Mutations in a nanobody against MJ0448

The target was the uncharacterized protein MJ0448 from Methanocaldococcus jannaschii.

Target sequence: MIKILVDNTAYKKFFAQHGFSALIEINNKRILFDAGQNSITLRENLRLFNEKEGFDYIVLSHGHYDHCDGLKYVIENDLINGKVIAHKDAFLDKYAGNRYIGIDEEIKEYLLKKADLEIIEEPYKIDKDIIVSGYVPREYEYEMEEFQCIKDGKRVKDEVNDDMFLIAKGILITGCSHSGIINVVEYGKKLSEIKGVLGGFHLVGVSDNYLNRIVDYFKSQDFWIMPMHCTGFKALTKLSQLNNFVYGHVGKIIGI

Starting nanobody, numbered sequentially rather than by an antibody scheme: QVQLVESGGGMVQPGGSLRLSCAASGFTFDDYAMSWVRRAPGKGPEWVSTISYSGGKTSYADSVKGRFTISRDNAKNTLYLQMNSLKPEDTALYYCARDERYFESGFDYWGQGTQVTVSS

Structure prediction before any mutation:
Amino acid sequence: MIKILVDNTAYKKFFAQHGFSALIEINNKRILFDAGQNSITLRENLRLFNEKEGFDYIVLSHGHYDHCDGLKYVIENDLINGKVIAHKDAFLDKYAGNRYIGIDEEIKEYLLKKADLEIIEEPYKIDKDIIVSGYVPREYEYEMEEFQCIKDGKRVKDEVNDDMFLIAKGILITGCSHSGIINVVEYGKKLSEIKGVLGGFHLVGVSDNYLNRIVDYFKSQDFWIMPMHCTGFKALTKLSQLNNFVYGHVGKIIGI
Amino acid sequence: QVQLVESGGGMVQPGGSLRLSCAASGFTFDDYAMSWVRRAPGKGPEWVSTISYSGGKTSYADSVKGRFTISRDNAKNTLYLQMNSLKPEDTALYYCARDERYFESGFDYWGQGTQVTVSS
Repeated sequence: MIKILVDNTAYKKFFAQHGFSALIEINNKRILFDAGQNSITLRENLRLFNEKEGFDYIVLSHGHYDHCDGLKYVIENDLINGKVIAHKDAFLDKYAGNRYIGIDEEIKEYLLKKADLEIIEEPYKIDKDIIVSGYVPREYEYEMEEFQCIKDGKRVKDEVNDDMFLIAKGILITGCSHSGIINVVEYGKKLSEIKGVLGGFHLVGVSDNYLNRIVDYFKSQDFWIMPMHCTGFKALTKLSQLNNFVYGHVGKIIGI
Repeated sequence: QVQLVESGGGMVQPGGSLRLSCAASGFTFDDYAMSWVRRAPGKGPEWVSTISYSGGKTSYADSVKGRFTISRDNAKNTLYLQMNSLKPEDTALYYCARDERYFESGFDYWGQGTQVTVSS
């Protein structure tokens, strides 16, 4: 079962927030995929789902605040029962222009010093039905927003090499797809059969030519798509016309 | 209700210093990044500085980097801006703002502002 905990759109009683988080429950494992941007939204949506228990795994899709800083709630309430899985670059100091957009320093220090942190680069199996991608190869052209990070004391371009996705029983879950959504899906196909793709496709602000290419790509696929978070309204209006489109929001429950 | 009340503005000569304060209430202060924004006469809002909710990370506009220091005291629900080496170009109404982050530039709450005037 997959529950959408944080998204820019919410249904009925749930709270919307810029960010992403999903709860995955299969094979007696509770996995938190991202945590949104703050404690209050994550706490309240968990409460509304009547979710009280901690997590056996936490997976960070990448090191941006709107995916990680909801971990403040998780840490302060002792809800980490097992491993935290991330790429090493998730912990870089990250910027968009002059604004810091990385993980908050207290959360970063806790994860690096206190958590059972599993740093991955290659595909990582949580069990027979659950795979975390690791680094996503950039084999297809894509458009990405300009980000920066600090490496060895120097401000450099951030390619967001920490962008990762999770597959649970053929459902691909992505945070923002900063490696490009086609690269995410095509790499996911090498790891598993794909029945559906959900999360942020990061199509806000892309060129019309690129957006049309993405629409054509998904039109030819025989899995459903649930674009959310950073996908953007213009992209949603086009993708929603596809026969395989599913409307996503906080409060959505996906059976698996 | 969310309230943000700025203080500490005034008149100062070029090269002088001021320390601004912002008292926050009506929300969990240490759950939010906080920013300073200024509005010079006849101009739109200009972002000055941001501090993460824990205080562990700070960012500055190029125009103030090295002269201004943002800080917070989460136990007192207070945001600060230490302004050194002030220039006439720093003359503005300074606002404390609760920061809405990355990609969707904007602030969901701000105060009424405190005036800083730098002139001989």

All structures and changes in binding were predicted by a computational model, not measured.

The first design made the mutation R101I in the binder's CDR3 and was predicted to be neutral. The starting nanobody had no reliable placement on the target, and exchanging a positive side chain for a branched hydrophobic one did not supply one. The mutation was dropped.

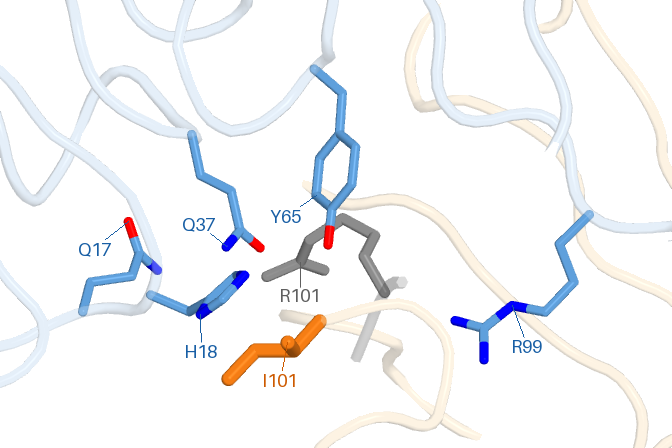
R101I with target Gln17, His18, Gln37, Tyr65 and Arg99, showing the old side chain in gray, the new one in orange and target residues in blue. In every panel, a dashed line is a polar contact in that particular model; a bond that most other predictions lack is treated as absent in the text.

D30S/K57S/R101V made no difference to the calculation. It removed a charge from each CDR, but the binding mode stayed uncertain, leaving no contacts to interpret. The starting sequence remained the best design so far.

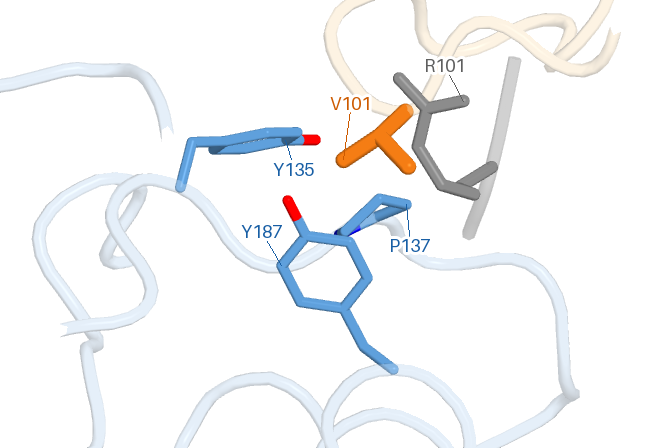
R101V near target Tyr135, Pro137 and Tyr187, with the old binder superimposed on the new pose.

Y53W/R101V/Y102W was, by the model, no more likely to bind than the start. Larger aromatic rings in CDR2 and CDR3, together with valine at 101, still gave no dependable complex. Despite the tie, it became the best design so far, and all three mutations were carried forward.

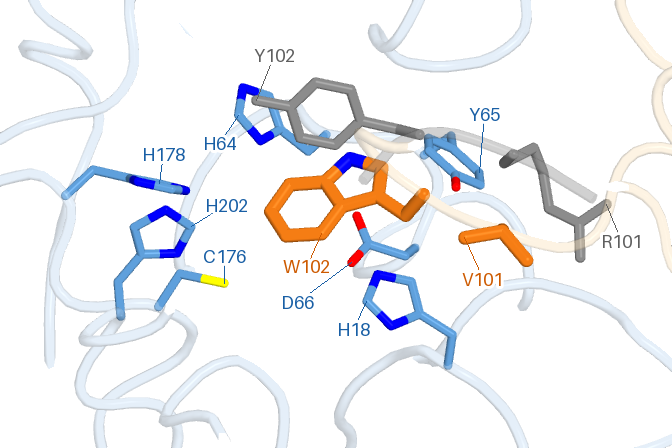
Y102W and R101V with target residues including His18, His64, Tyr65 and Asp66.

S54H/W102S/E104W had a neutral predicted effect. It put histidine in CDR2 and moved the CDR3 tryptophan two places along, at the expense of a glutamate. The model still could not settle on a placement, and the mutations were discarded.

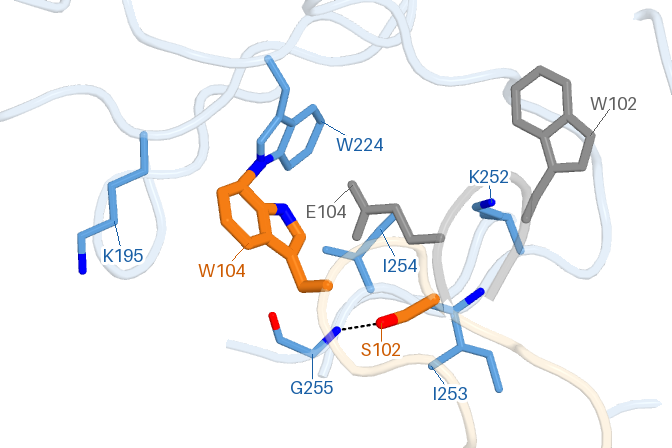
W102S and E104W near target Lys195, Trp224, Lys252 and Ile254, with the old binder overlaid on the new pose.

A33R/K57S/K65E/V101T/F103Y was strongly favored by the calculation and became the best design so far. The nanobody now had a well-defined placement. In CDR3, Thr101 and Tyr103 both packed against and hydrogen-bonded to target His18. The Thr101 backbone also bonded to target Arg99, and Tyr103 rested on target Val204. Both mutations introduced a hydroxyl, which plausibly suited the polar histidine.

In CDR1, Arg33 lay against target Tyr65 and hydrogen-bonded to the backbone of target Tyr100, a reach alanine lacks. Ser57 in CDR2 sat against that same Tyr100, while framework Glu65 only grazed target Asn98. Because the five mutations arrived together, none could be given the credit alone.

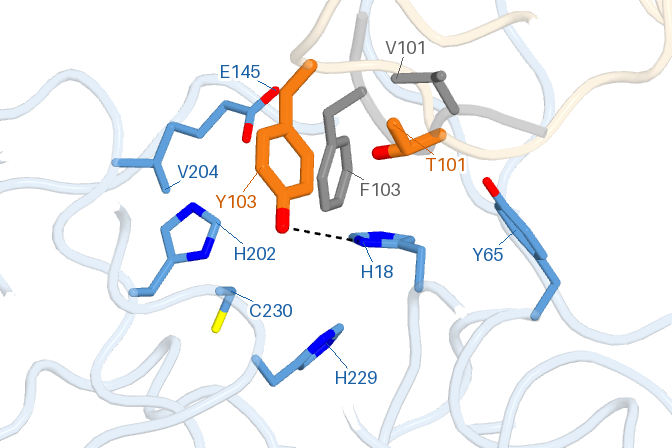
F103Y and V101T with target residues including His18, Tyr65, Glu145 and Val204.

T28E/W53Y was predicted to be roughly neutral. In CDR1, Thr28 had only brushed target Ile40, whereas the longer, acidic Glu28 packed against it and formed a salt bridge with target Arg43. In CDR2, Tyr53 kept the tryptophan's contacts with target Asp69, Lys72, Asp104 and Ile107 but lost target Glu106. A gain and a loss may have cancelled, and neither mutation was kept.

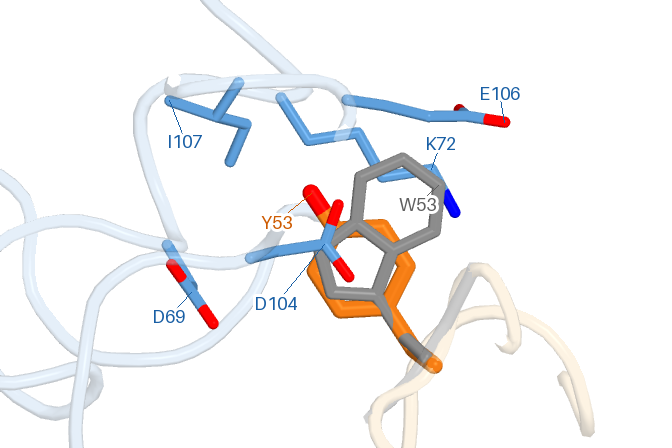
W53Y with target Asp69, Lys72, Asp104, Glu106 and Ile107.

For T28E/R33K/T50R, the predicted effect was strongly negative, and the design was set aside. The complex could no longer be placed reliably. Lys33 kept the positive charge but lacked arginine's flat guanidinium group, which may have mattered beside target Tyr65 and Tyr100. In CDR2, Thr50 had been at the edge of target Arg99, so an arginine there could have caused repulsion. Glu28 had been tolerated in the previous design, making the other two mutations likelier causes.

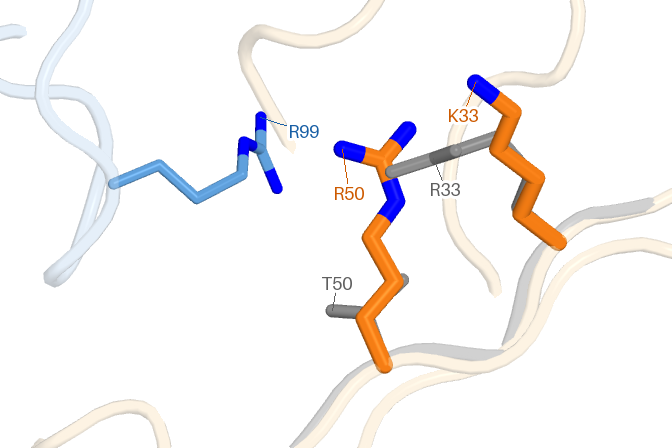
R33K and T50R near target Arg99, with the old binder superimposed on the new pose.

By the model, D30S/T50D/E65K was about as likely to bind as the best design so far. Asp50 gained a salt bridge with target Arg99. Ser30 in CDR1 lost the aspartate's salt bridge with target Lys72 but kept the backbone hydrogen bond. Framework Lys65 came near the like charge of target Arg155, and binder Ser59 stopped packing against target Tyr100. These changes apparently balanced out, and the mutations were not retained.

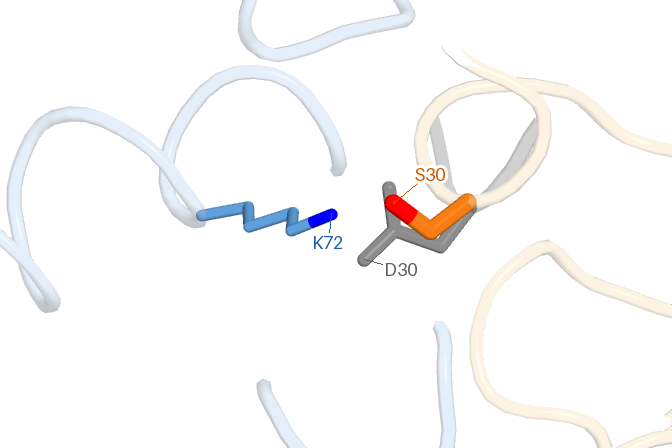
D30S beside target Lys72.

The calculation strongly disfavored G56F/T101Q, which was dropped. No trustworthy binding mode remained. Glutamine may have been too long to reproduce the fit of binder Thr101 against target His18. Alternatively, replacing Gly56, which had lightly touched target Glu105, with a bulky ring may have crowded or reshaped CDR2. The design did not separate these possibilities.

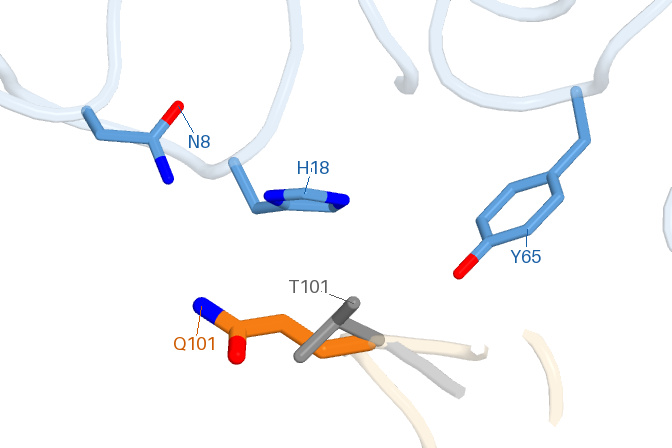
T101Q with target Asn8, His18 and Tyr65.

R33Y, made alone, was predicted to be highly deleterious and was rejected. This single change cost the nanobody its defined placement. Arg33 had combined packing against target Tyr65 with a hydrogen bond to the backbone of target Tyr100, and a rigid, uncharged ring probably could not do both. The earlier lysine result was also consistent with a specific need for arginine, although other mutations had accompanied it.

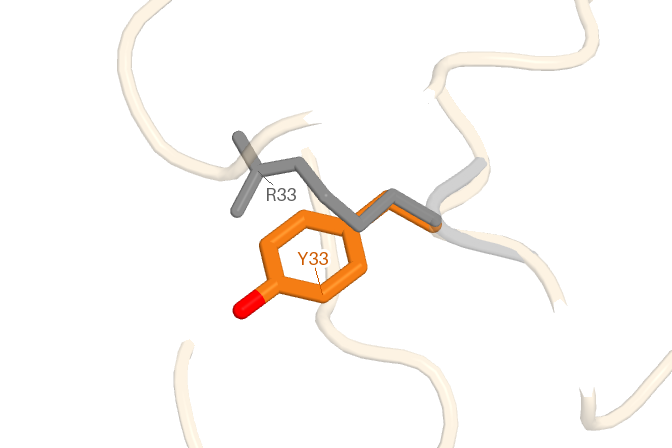
R33Y, with the old binder overlaid on the new pose and no target residue near enough to draw.

T28E/T50V/T58K had a positive predicted effect and became the best design so far. Glu28 again replaced a glancing contact with packing against target Ile40 and a salt bridge to target Arg43, this time with binder Trp53 in place. In CDR2, Val50 only skimmed target Arg99 and Tyr100, and Lys58 remained as peripheral to target Tyr100 as threonine had been.

Elsewhere, binder Asp31 gained packing against target Asn38 and a hydrogen bond to the backbone of target Ser39. Binder Ser52 settled against target Asp104, while binder Ser59 lost its packing with target Arg99. A better-seated CDR1 was a plausible explanation, but Glu28 was never tested alone.

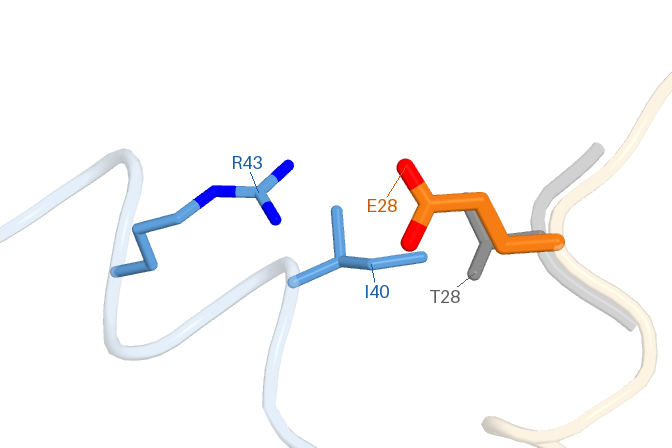
T28E with target Ile40 and Arg43.

Y32H/K58Y/Y103H made the nanobody more likely to bind, by the model, and was carried forward as the best design so far. His103 exchanged the tyrosine's packing against target His18 and Val204 for a hydrogen bond to target Glu145, whose carboxylate is a natural partner for an imidazole donor. His32 in CDR1 and Tyr58 made only marginal contact with target Asn38 and Tyr100, respectively. Binder Asp30 and Asp31 lost their salt bridges to target Lys72, and Asp30 also lost its backbone hydrogen bond there, suggesting that these links were dispensable.

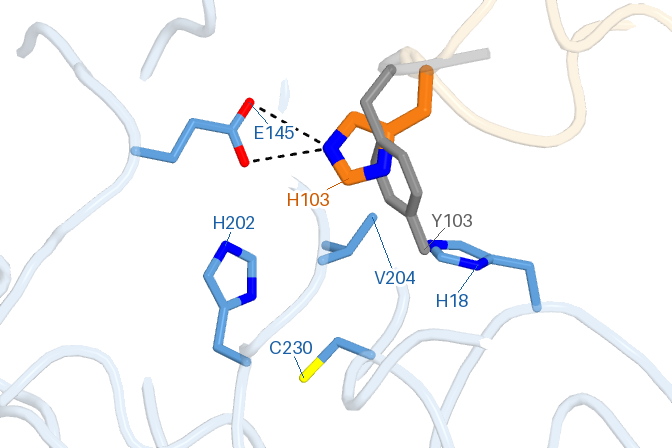
Y103H with target His18, Glu145, His202, Val204 and Cys230.

H32Y/Y58H/H103Y was slightly disfavored by the calculation and was not kept. Tyr103 returned to target Val204 and gave up the hydrogen bond to target Glu145, while binder positions 32 and 58 stayed on the fringe. The links from binder Asp30 and Asp31 to target Lys72 reappeared without a net benefit. This fitted a modest preference for histidine at 103, without isolating it.

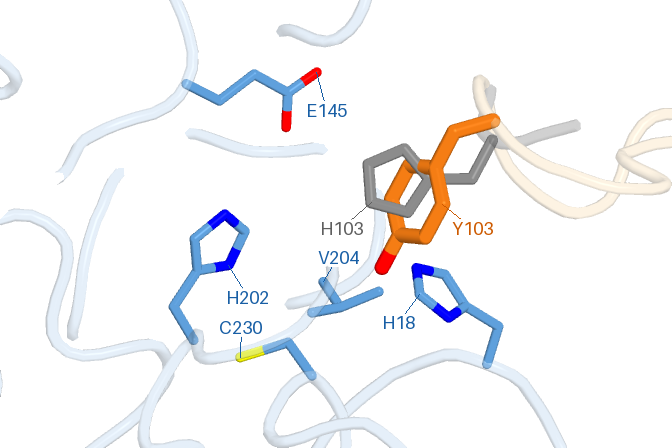
H103Y with target His18, Glu145, His202, Val204 and Cys230.

The predicted effect of S54N in CDR2 was large and negative, so serine stayed. Ser54 had hydrogen-bonded to target Asp104 through both backbone and side chain, and had packed against target Glu106. Asn54 hydrogen-bonded to both acids but lost the backbone bond and the packing. Nearby, binder Ser52 and Trp53 lost their packing against target Asp104 and Asp69, respectively. The larger amide probably disturbed the close fit of the loop. New CDR1 contacts with target Ser39 and Lys72 did not compensate, nor did separating binder Arg33 from the like charge of target Arg99.

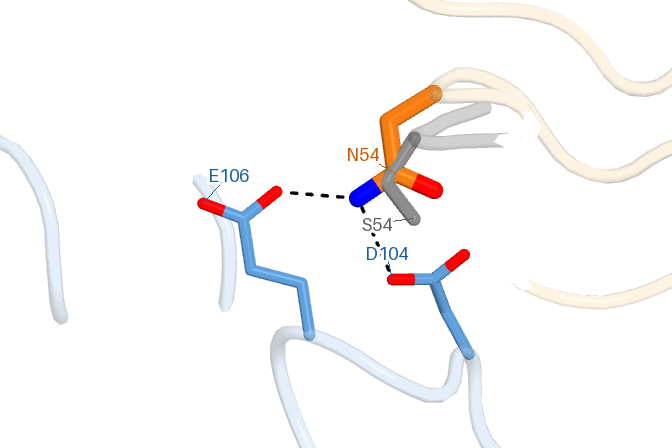
S54N with target Asp104 and Glu106.

The best design overall carried T28E/Y32H/A33R/T50V/Y53W/K57S/T58Y/K65E/R101T/Y102W/F103H. It had a confidently predicted interface and was, by the model, far more likely to bind than the start.

Final sequence: QVQLVESGGGMVQPGGSLRLSCAASGFEFDDHRMSWVRRAPGKGPEWVSVISWSGGSYSYADSVEGRFTISRDNAKNTLYLQMNSLKPEDTALYYCARDETWHESGFDYWGQGTQVTVSS

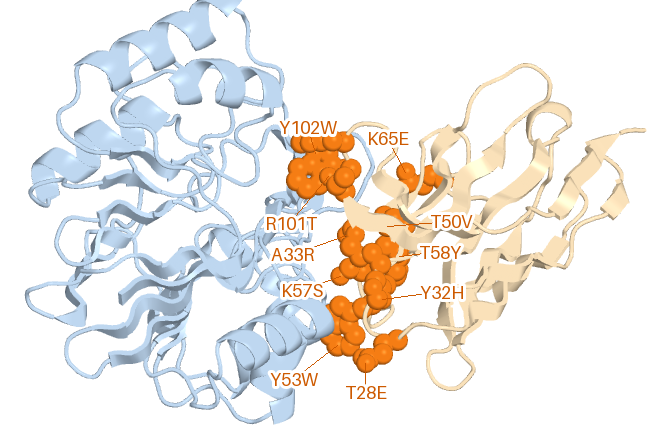
The whole final complex, with the target in pale blue, the binder in pale orange and side chains that differ from the start as orange spheres.

The predictions favored a binder that engaged this target with all three CDRs. The clearest evidence, from single mutations, supported arginine at 33, reaching target Tyr65 and the Tyr100 backbone, and a small serine at 54 against target Asp104. In CDR1, the favored design also offered an acidic Glu28 to target Arg43 and set Asp31 against target Asn38 and Ser39. In CDR2, a broad Trp53 ring covered the target surface around Asp69, Lys72 and Ile107, with serines at 52, 57 and 59 supplying hydrogen bonds.

In CDR3, the predictions favored a compact, polar Thr101 at target His18 and, more tentatively, His103 at target Glu145. Between them, the large Trp102 packed among target residues including Tyr65, Ile101 and Phe147. Binder Asp99 paired with target Arg99, and binder Glu100 lay against target His18, though neither was varied.

The changes to avoid, by the model, were tyrosine at 33 and asparagine at 54. Lysine at 33, arginine at 50, phenylalanine at 56 and glutamine at 101 were also suspect, but were tested only in combinations. Salt bridges to target Lys72 appeared to matter less than preserving the close fit of the loops.